Side-chain edits in a nanobody against HypA

The target is the bacterial hydrogenase maturation factor HypA: MHEMGIAQQLVTIALDAIPDDIENPRVEKMNLRIGKLAAVVAHSLSFCLEVITRNTPLEGAELIIDEVPVCLHCESCNHEWQTDTPAFGCPACKNGQVTMISGREIEISSIELADDQTIEK

The starting nanobody, numbered sequentially along its chain: EVQLVESGGGVVQPGGSLRLSCAASGFTFSSYPMYWYRQAAGIERELIASIDKDGRIYYVDSVKGRFTISRDNSENTMYLQMNSLRAEDTGLYYCATWNYSKKRQPLVWGQGTLVTVSS

Predicted structure:
Amino acid sequence: MHEMGIAQQLVTIALDAIPDDIENPRVEKMNLRIGKLAAVVAHSLSFCLEVITRNTPLEGAELIIDEVPVCLHCESCNHEWQTDTPAFGCPACKNGQVTMISGREIEISSIELADDQTIEK
Amino acid sequence: EVQLVESGGGVVQPGGSLRLSCAASGFTFSSYPMYWYRQAAGIERELIASIDKDGRIYYVDSVKGRFTISRDNSENTMYLQMNSLRAEDTGLYYCATWNYSKKRQPLVWGQGTLVTVSS
Repeated sequence: MHEMGIAQQLVTIALDAIPDDIENPRVEKMNLRIGKLAAVVAHSLSFCLEVITRNTPLEGAELIIDEVPVCLHCESCNHEWQTDTPAFGCPACKNGQVTMISGREIEISSIELADDQTIEK
Repeated sequence: EVQLVESGGGVVQPGGSLRLSCAASGFTFSSYPMYWYRQAAGIERELIASIDKDGRIYYVDSVKGRFTISRDNSENTMYLQMNSLRAEDTGLYYCATWNYSKKRQPLVWGQGTLVTVSS
């Protein structure tokens, strides 16, 4: 359910990436940015995308996922660091409030058309 | 070469209104779909509204009825009228569009404009 709704939104946006002047368009790749702590299971999202894209120009497109690392910022001392795990405290000042500045992304960054589909203005 | 510049952000009280603008250049504005995204602290950047080249509009449920997207193709500008603002609307607001090219179609973003809703 959750991944299906996300997949539907991503497909709607990705279809807009196809220029209107291409007859019988075919998309070769979909490039996504997915944060390491995004609230999605990547395999489940990929499966949902495969199902939803059937009978669309996106059918069969390779899904390229760029996993975005967790990057944190301390509000008290402005220290920034990357982590593989959820943060709980600032490593520099110990008691600072911590804000996540990357690591939860769920977004499309680009699509790639098949080599034989050149944009004609 | 696609360039998007957001403006109109600021500090406003709950229940207030703001109008955001997205000035576009480097492409044929009237032929492109346009998007508004927002990013609150600690939350992923999310699509909130879109308008395509034919004027078809989409809103997420959290802004429907309060926000109005529009475009002025003669001014190469998209707008977001935000009414009945709430504290949870605080965040950085981005406009976005596709950079249509021969093979790769990247989604490109403006720099963002900050909206703060606070008492």

Every structure and outcome here is predicted, and none rests on a measurement.

The first trial pairs Y35I with Y100F, and the predicted interface is likely far worse than that of the starting design, our initial reference. In the reference, binder Tyr35 hydrogen-bonds to target Asp16, while binder Tyr100 bonds to that residue's backbone and rests against target Ala17 and Pro19. Both edits remove a hydroxyl, which may explain the loss, but the variant cannot be placed reliably on HypA, so its contacts are unknown.

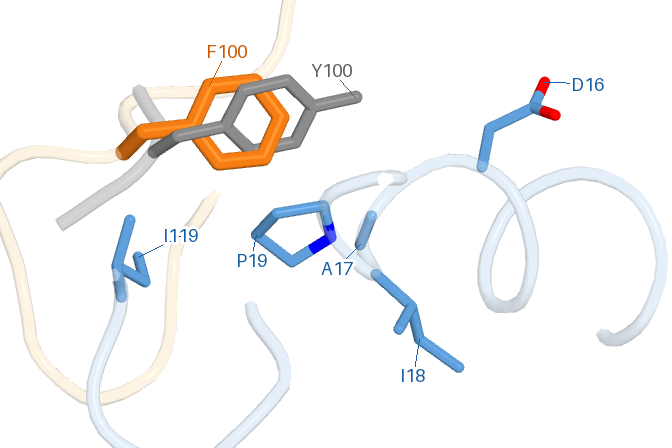
Y100F laid onto the reference pose, with the old side chain gray, the new one orange, and target residues including Asp16, Ala17 and Pro19 blue. These views use one predicted model apiece and draw its polar contacts as dashes; the text goes by what most predictions agree on, which may be fewer bonds.

Next, Y35F and P106L modify the binder, and its predicted affinity falls sharply. Phenylalanine keeps the ring of binder Tyr35 but cannot form its hydrogen bond to target Asp16. Binder Pro106 only grazes target Ser109 and Ser110, though replacing it could alter the shape of CDR3, the third binding loop. Again no dependable pose emerges, and either edit could be responsible.

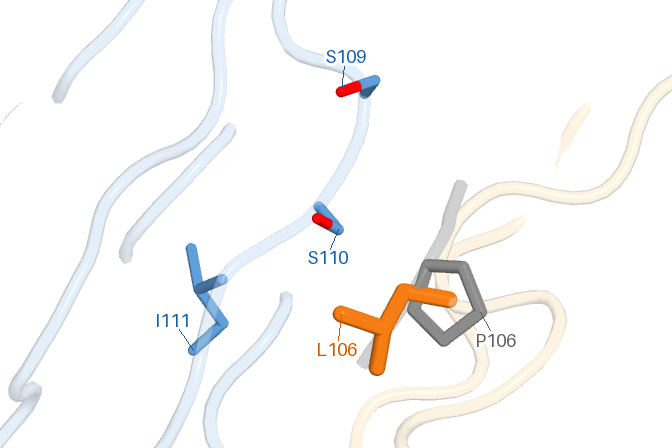
P106L laid onto the reference pose, beside target Ser109, Ser110 and Ile111.

Carrying K103N and Q105A, the binder is expected to attach more firmly. Binder Lys103 forms a salt bridge with target Asp115. Asn103 makes a hydrogen bond there instead, packs against target Leu113 and adds a bond to its backbone. Binder Ala105 gives up glutamine's packing against target Ala17, Pro19 and Ile111 but keeps the backbone bond to Ile111. Shorter side chains may let the loop settle along this target strand. Both edits enter the reference.

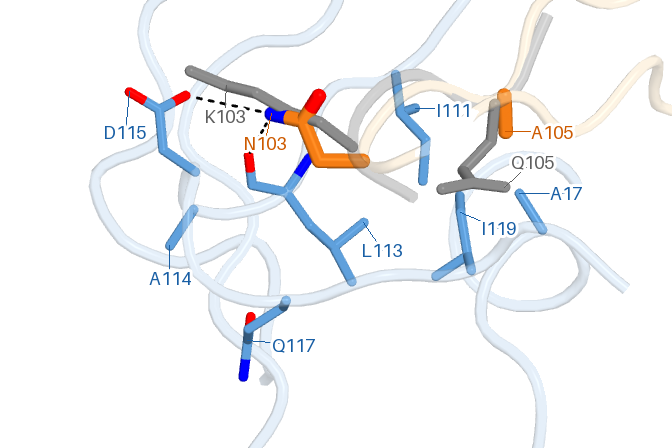
K103N and Q105A with target Ala17, Ile111, Leu113 and Asp115.

The pair Y58R and S101I is classed as enhancing predicted affinity. Binder Tyr58 hydrogen-bonds to target Gln9, whereas Arg58 lies against Thr12 on the same helix and forms a salt bridge with Asp16. Binder Ser101 only brushes target Glu120, and Ile101 has no lasting contact. The new charge pair is a plausible explanation, although the trial does not separate the edits. Both are carried forward.

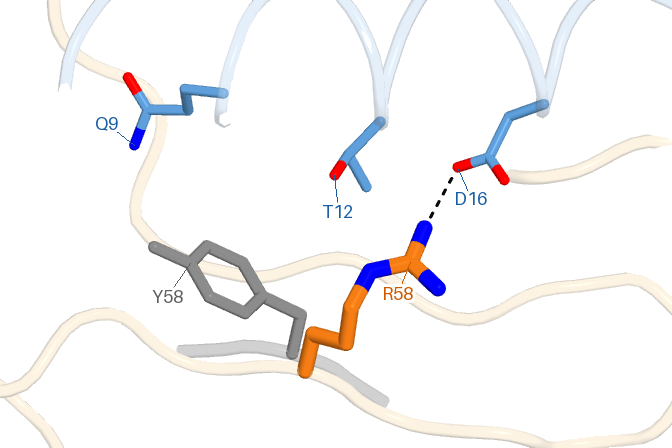
Y58R with target Gln9, Thr12 and Asp16.

The variant with K102R and N103R may well bind less tightly than the reference, according to the prediction. Binder Lys102 pairs its backbone with those of target Ile119 and Glu120, and Arg102 loses both bonds. Binder Arg103 gains salt bridges to target Glu28 and Glu112, but binder Tyr32 and Tyr100 lose touch with target Lys121. The added charge pairs apparently do not make up for a looser grip on HypA's tail.

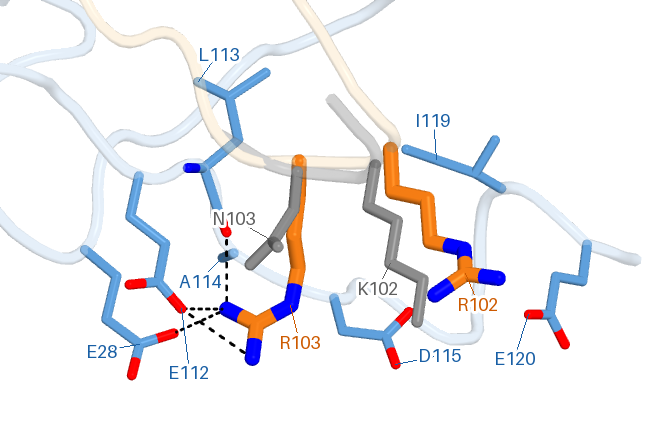
K102R and N103R with target Glu28, Glu112, Leu113, Ile119 and Glu120.

With R58Y and N103R, the binder's modelled hold is much weaker. Back as tyrosine, binder position 58 loses target Thr12 and Asp16 and finds no steady partner. Binder Arg103 bridges to target Glu28, Glu112 and Asp115, while binder Lys102 loses its backbone bond to target Glu120. More salt bridges need not mean a better interface, perhaps because exposed charges are already well served by water.

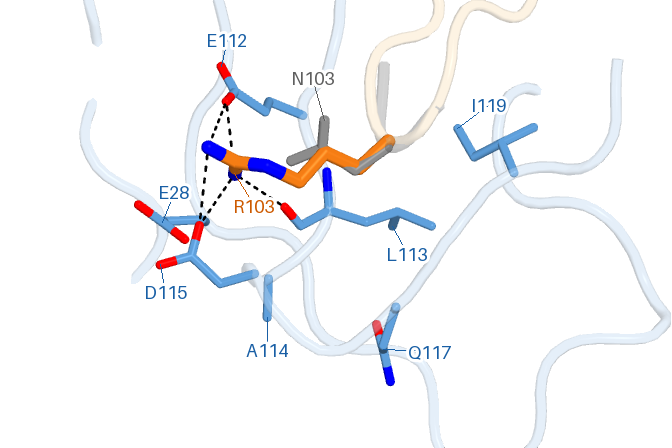
N103R with target Glu28, Glu112, Leu113 and Asp115.

For Y35R with Y100K, the computed interface is likely far worse than the reference's. Binder Tyr35 bonds to target Asp16, and binder Tyr100 now bonds to the backbone of target Ala17 while touching Ala17, Pro19, Ile119 and Lys121. Flexible, charged chains may be poor substitutes for these rings, but the variant's placement is too uncertain to show what they do.

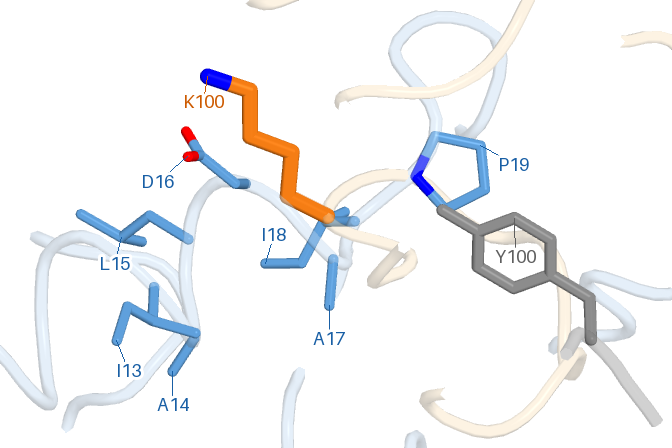
Y100K laid onto the reference pose, near target Ile13, Asp16, Ala17 and Pro19.

Through N103K and A105Q the binder regains two starting residues, and its predicted affinity drops steeply. Binder Lys103 recovers the salt bridge to target Asp115 but lacks asparagine's extra bond to the backbone of target Leu113. Binder Gln105 adds packing against target Ile111. Meanwhile, the target's tail loses packing at Lys121 and a backbone bond at Ile119, again suggesting that the shorter pair seats the loop better.

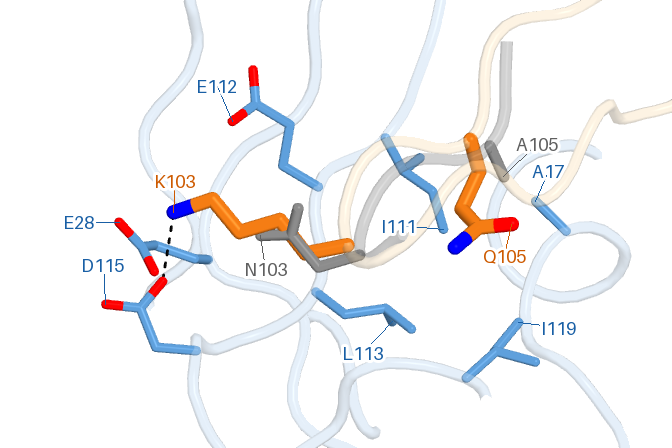
N103K and A105Q with target Ile111, Leu113, Asp115 and Ile119.

Carrying R58S and K102L, the binder is predicted to attach less firmly. Binder Ser58 is short and uncharged, and it keeps neither of arginine's contacts with target Thr12 and Asp16. Binder Leu102 retains the backbone bond to target Ile119 but drops the one to Glu120. Either loss could account for the decline.

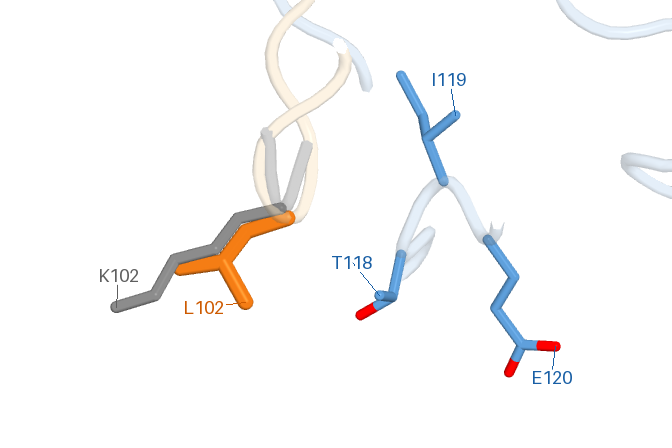
K102L with target Thr118, Ile119 and Glu120.

The combination of Y100W and A105V is predicted to be strongly affinity-reducing. Binder Trp100 still bonds to the backbone of target Ala17 and touches Pro19 and Ile119, but it no longer packs against Ala17 or Lys121. Binder Val105 gains contact with target Ala17 and Ile111, while binder Lys102 loses its backbone bond to target Glu120. Two larger side chains may crowd this patch and displace the tail.

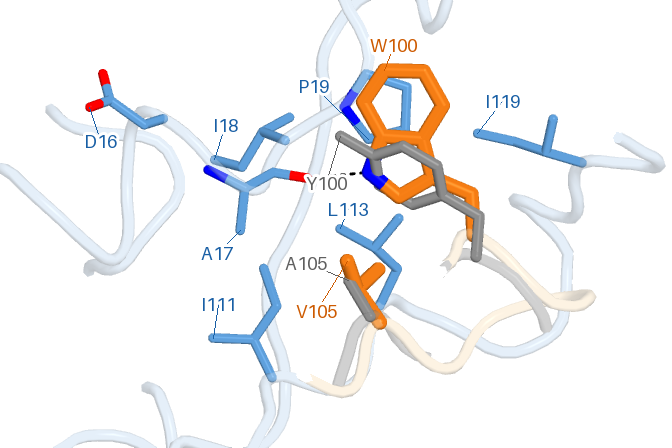
Y100W and A105V with target Ala17, Pro19, Ile111 and Ile119.

Taken together, W98V and R104L may well loosen binding, as modelled against the reference. Binder Trp98 spans a hydrophobic patch formed by target Ile13, Ala17 and Ile108, of which the smaller valine reaches only Ala17. Binder Leu104 touches target Glu112, as arginine does. Binder Ala105 and Leu107 pick up some packing, but hydrogen bonds to target Asp16 and Glu120 disappear. Uncovering the patch probably contributes to the loss.

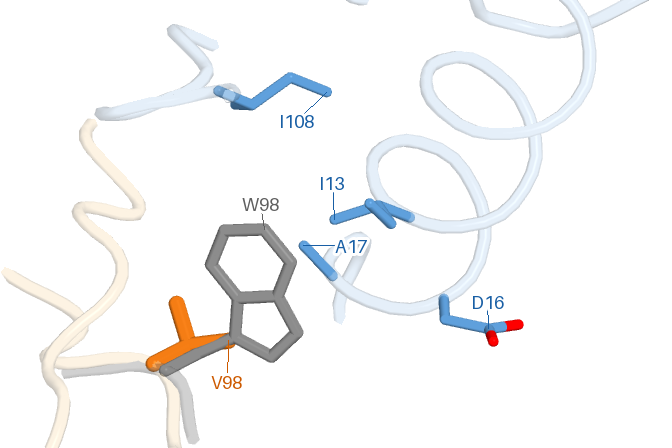
W98V with target Ile13, Asp16, Ala17 and Ile108.

In the variant with Y100F and P106A, the predicted hold on HypA is weaker. Lacking a hydroxyl, binder Phe100 loses the bond to the backbone of target Ala17, and its contacts with Pro19 and Lys121 go too. Binder Ala106 skims target Ser109 and Ser110 just as proline does. The backbone bond to target Glu120 is lost once more.

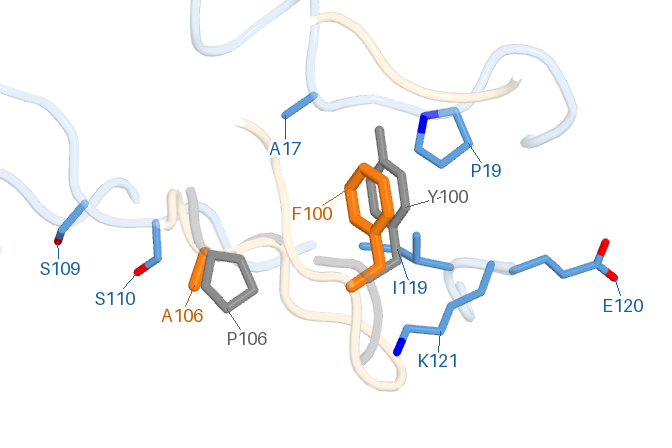
Y100F and P106A with target Ala17, Pro19, Ser109, Ser110 and Lys121.

With Y100T and N103R, the predicted interface is likely much poorer than the reference's. Binder Thr100 hardly reaches target Ala17, Pro19 and Lys121, all of which tyrosine packs against. Binder Arg103 forms salt bridges with target Glu28 and Asp115, but binder Tyr32 and Lys102 lose contacts with the target's tail. As before, charge pairs at position 103 do not seem to compensate.

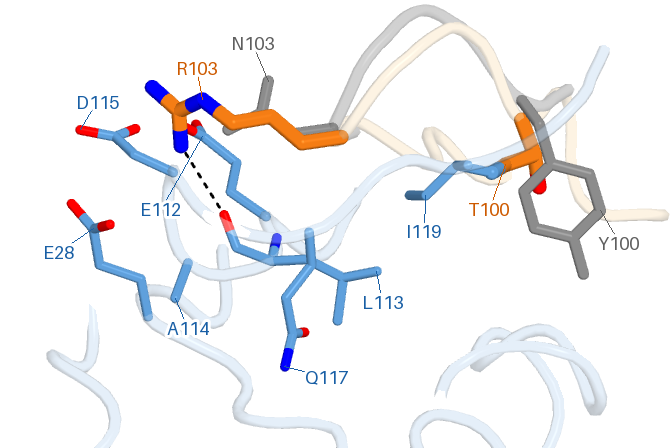
Y100T and N103R with target Glu28, Leu113, Asp115 and Ile119.

When Y100T and P106D modify the binder, its predicted affinity rises. Here binder Thr100 gives up tyrosine's contacts with target Ala17, Pro19 and Lys121, but stays against Ile119 and hydrogen-bonds to its backbone. Binder Asp106, like proline, scarcely meets the target. Nearby, however, binder Arg104 gains a hydrogen bond to target Ser110 and a salt bridge to Glu112.

Removing proline's rigid ring may let the loop adjust, though neither edit is tested alone. Y100T also appears in the previous trial's large loss, so its value may depend on its neighbours. Both edits join the reference.

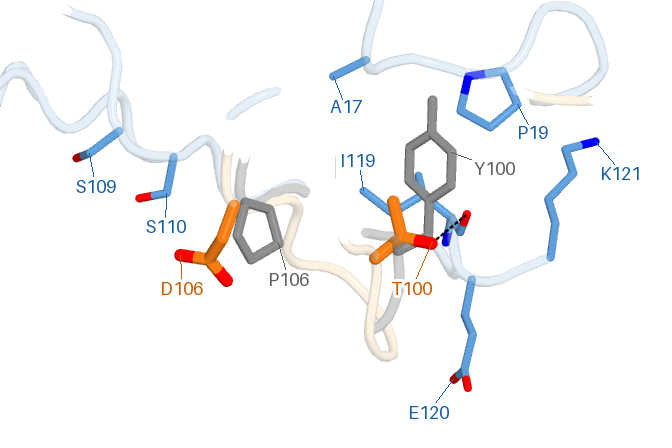
Y100T and P106D with target Ala17, Ser109, Ser110 and Ile119.

Carrying N103K and D106P, the binder is expected to attach far less firmly. Binder Lys103 forms a salt bridge with target Asp115 but gives up the extra bond to the backbone of Leu113. Binder Pro106 remains at the fringe, yet binder Thr100 loses both its bond and its packing with target Ile119. Binder Trp98 gains contacts with the target helix, apparently too little to offset this. The result fits the idea that these loop positions work together.

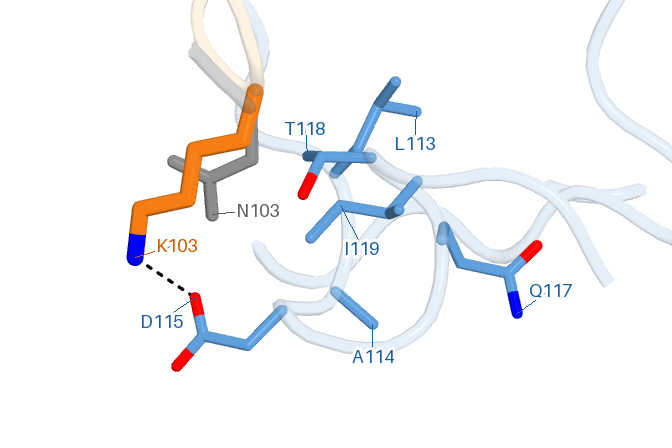
N103K with target Leu113, Asp115 and Ile119.

Applied to this newer reference, R58Y with N103R is classed as reducing predicted affinity. Binder Tyr58 trades arginine's contacts with target Thr12 and Asp16 for a glancing touch on Gln9. Binder Arg103 keeps the bonds to the backbone of target Leu113, but loses the hydrogen bond to Asp115 and forms no salt bridge. Binder Thr100 and Lys102 each lose a bond to the target's tail.

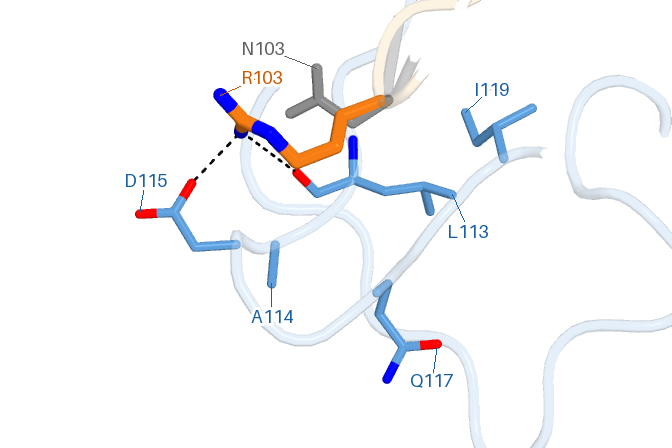
N103R with target Leu113, Ala114, Asp115 and Gln117.

The best design overall carries Y58R, Y100T, S101I, K103N, Q105A and P106D. It has a confidently modelled interface and is predicted to bind far better than the start.

Its sequence is: EVQLVESGGGVVQPGGSLRLSCAASGFTFSSYPMYWYRQAAGIERELIASIDKDGRIRYVDSVKGRFTISRDNSENTMYLQMNSLRAEDTGLYYCATWNTIKNRADLVWGQGTLVTVSS

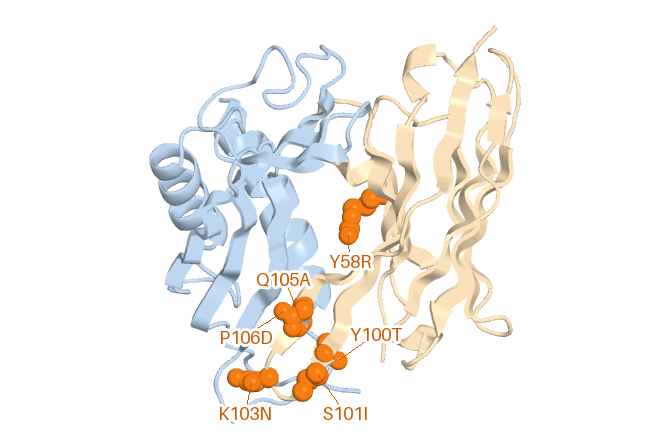
The whole final complex, with HypA pale blue, the binder pale orange and the side chains that differ from the start as orange spheres.

The predictions favor a binder that engages HypA's helix, strand and tail together. At the helix, they favor a hydrogen-bonding tyrosine at binder position 35 and a long, positive arginine at 58, both meeting target Asp16, with a large aromatic at 98 covering target Ile13, Ala17 and Ile108. Binder Arg45 and Lys53 add salt bridges to target Glu107 and Asp20, though no trial tests them.

Along the strand and tail, backbone pairing carries much of the interface: binder positions 107, 105, 103 and 102 meet target Ser109, Ile111, Leu113, Ile119 and Glu120. The favored binder loop has a compact, polar Asn103 with a small Ala105, keeps Lys102 and Arg104, and combines Thr100 with Asp106. Since all edits come in pairs, these preferences are best read as combinations.

The predictions argue against replacing binder Tyr35 or Arg58, shrinking Trp98, enlarging positions 100 and 105 together, or placing a long positive side chain at 103, however inviting the nearby acidic residues look. Variants that loosen the backbone pairing with HypA's tail consistently fare worse, even when they gain salt bridges elsewhere.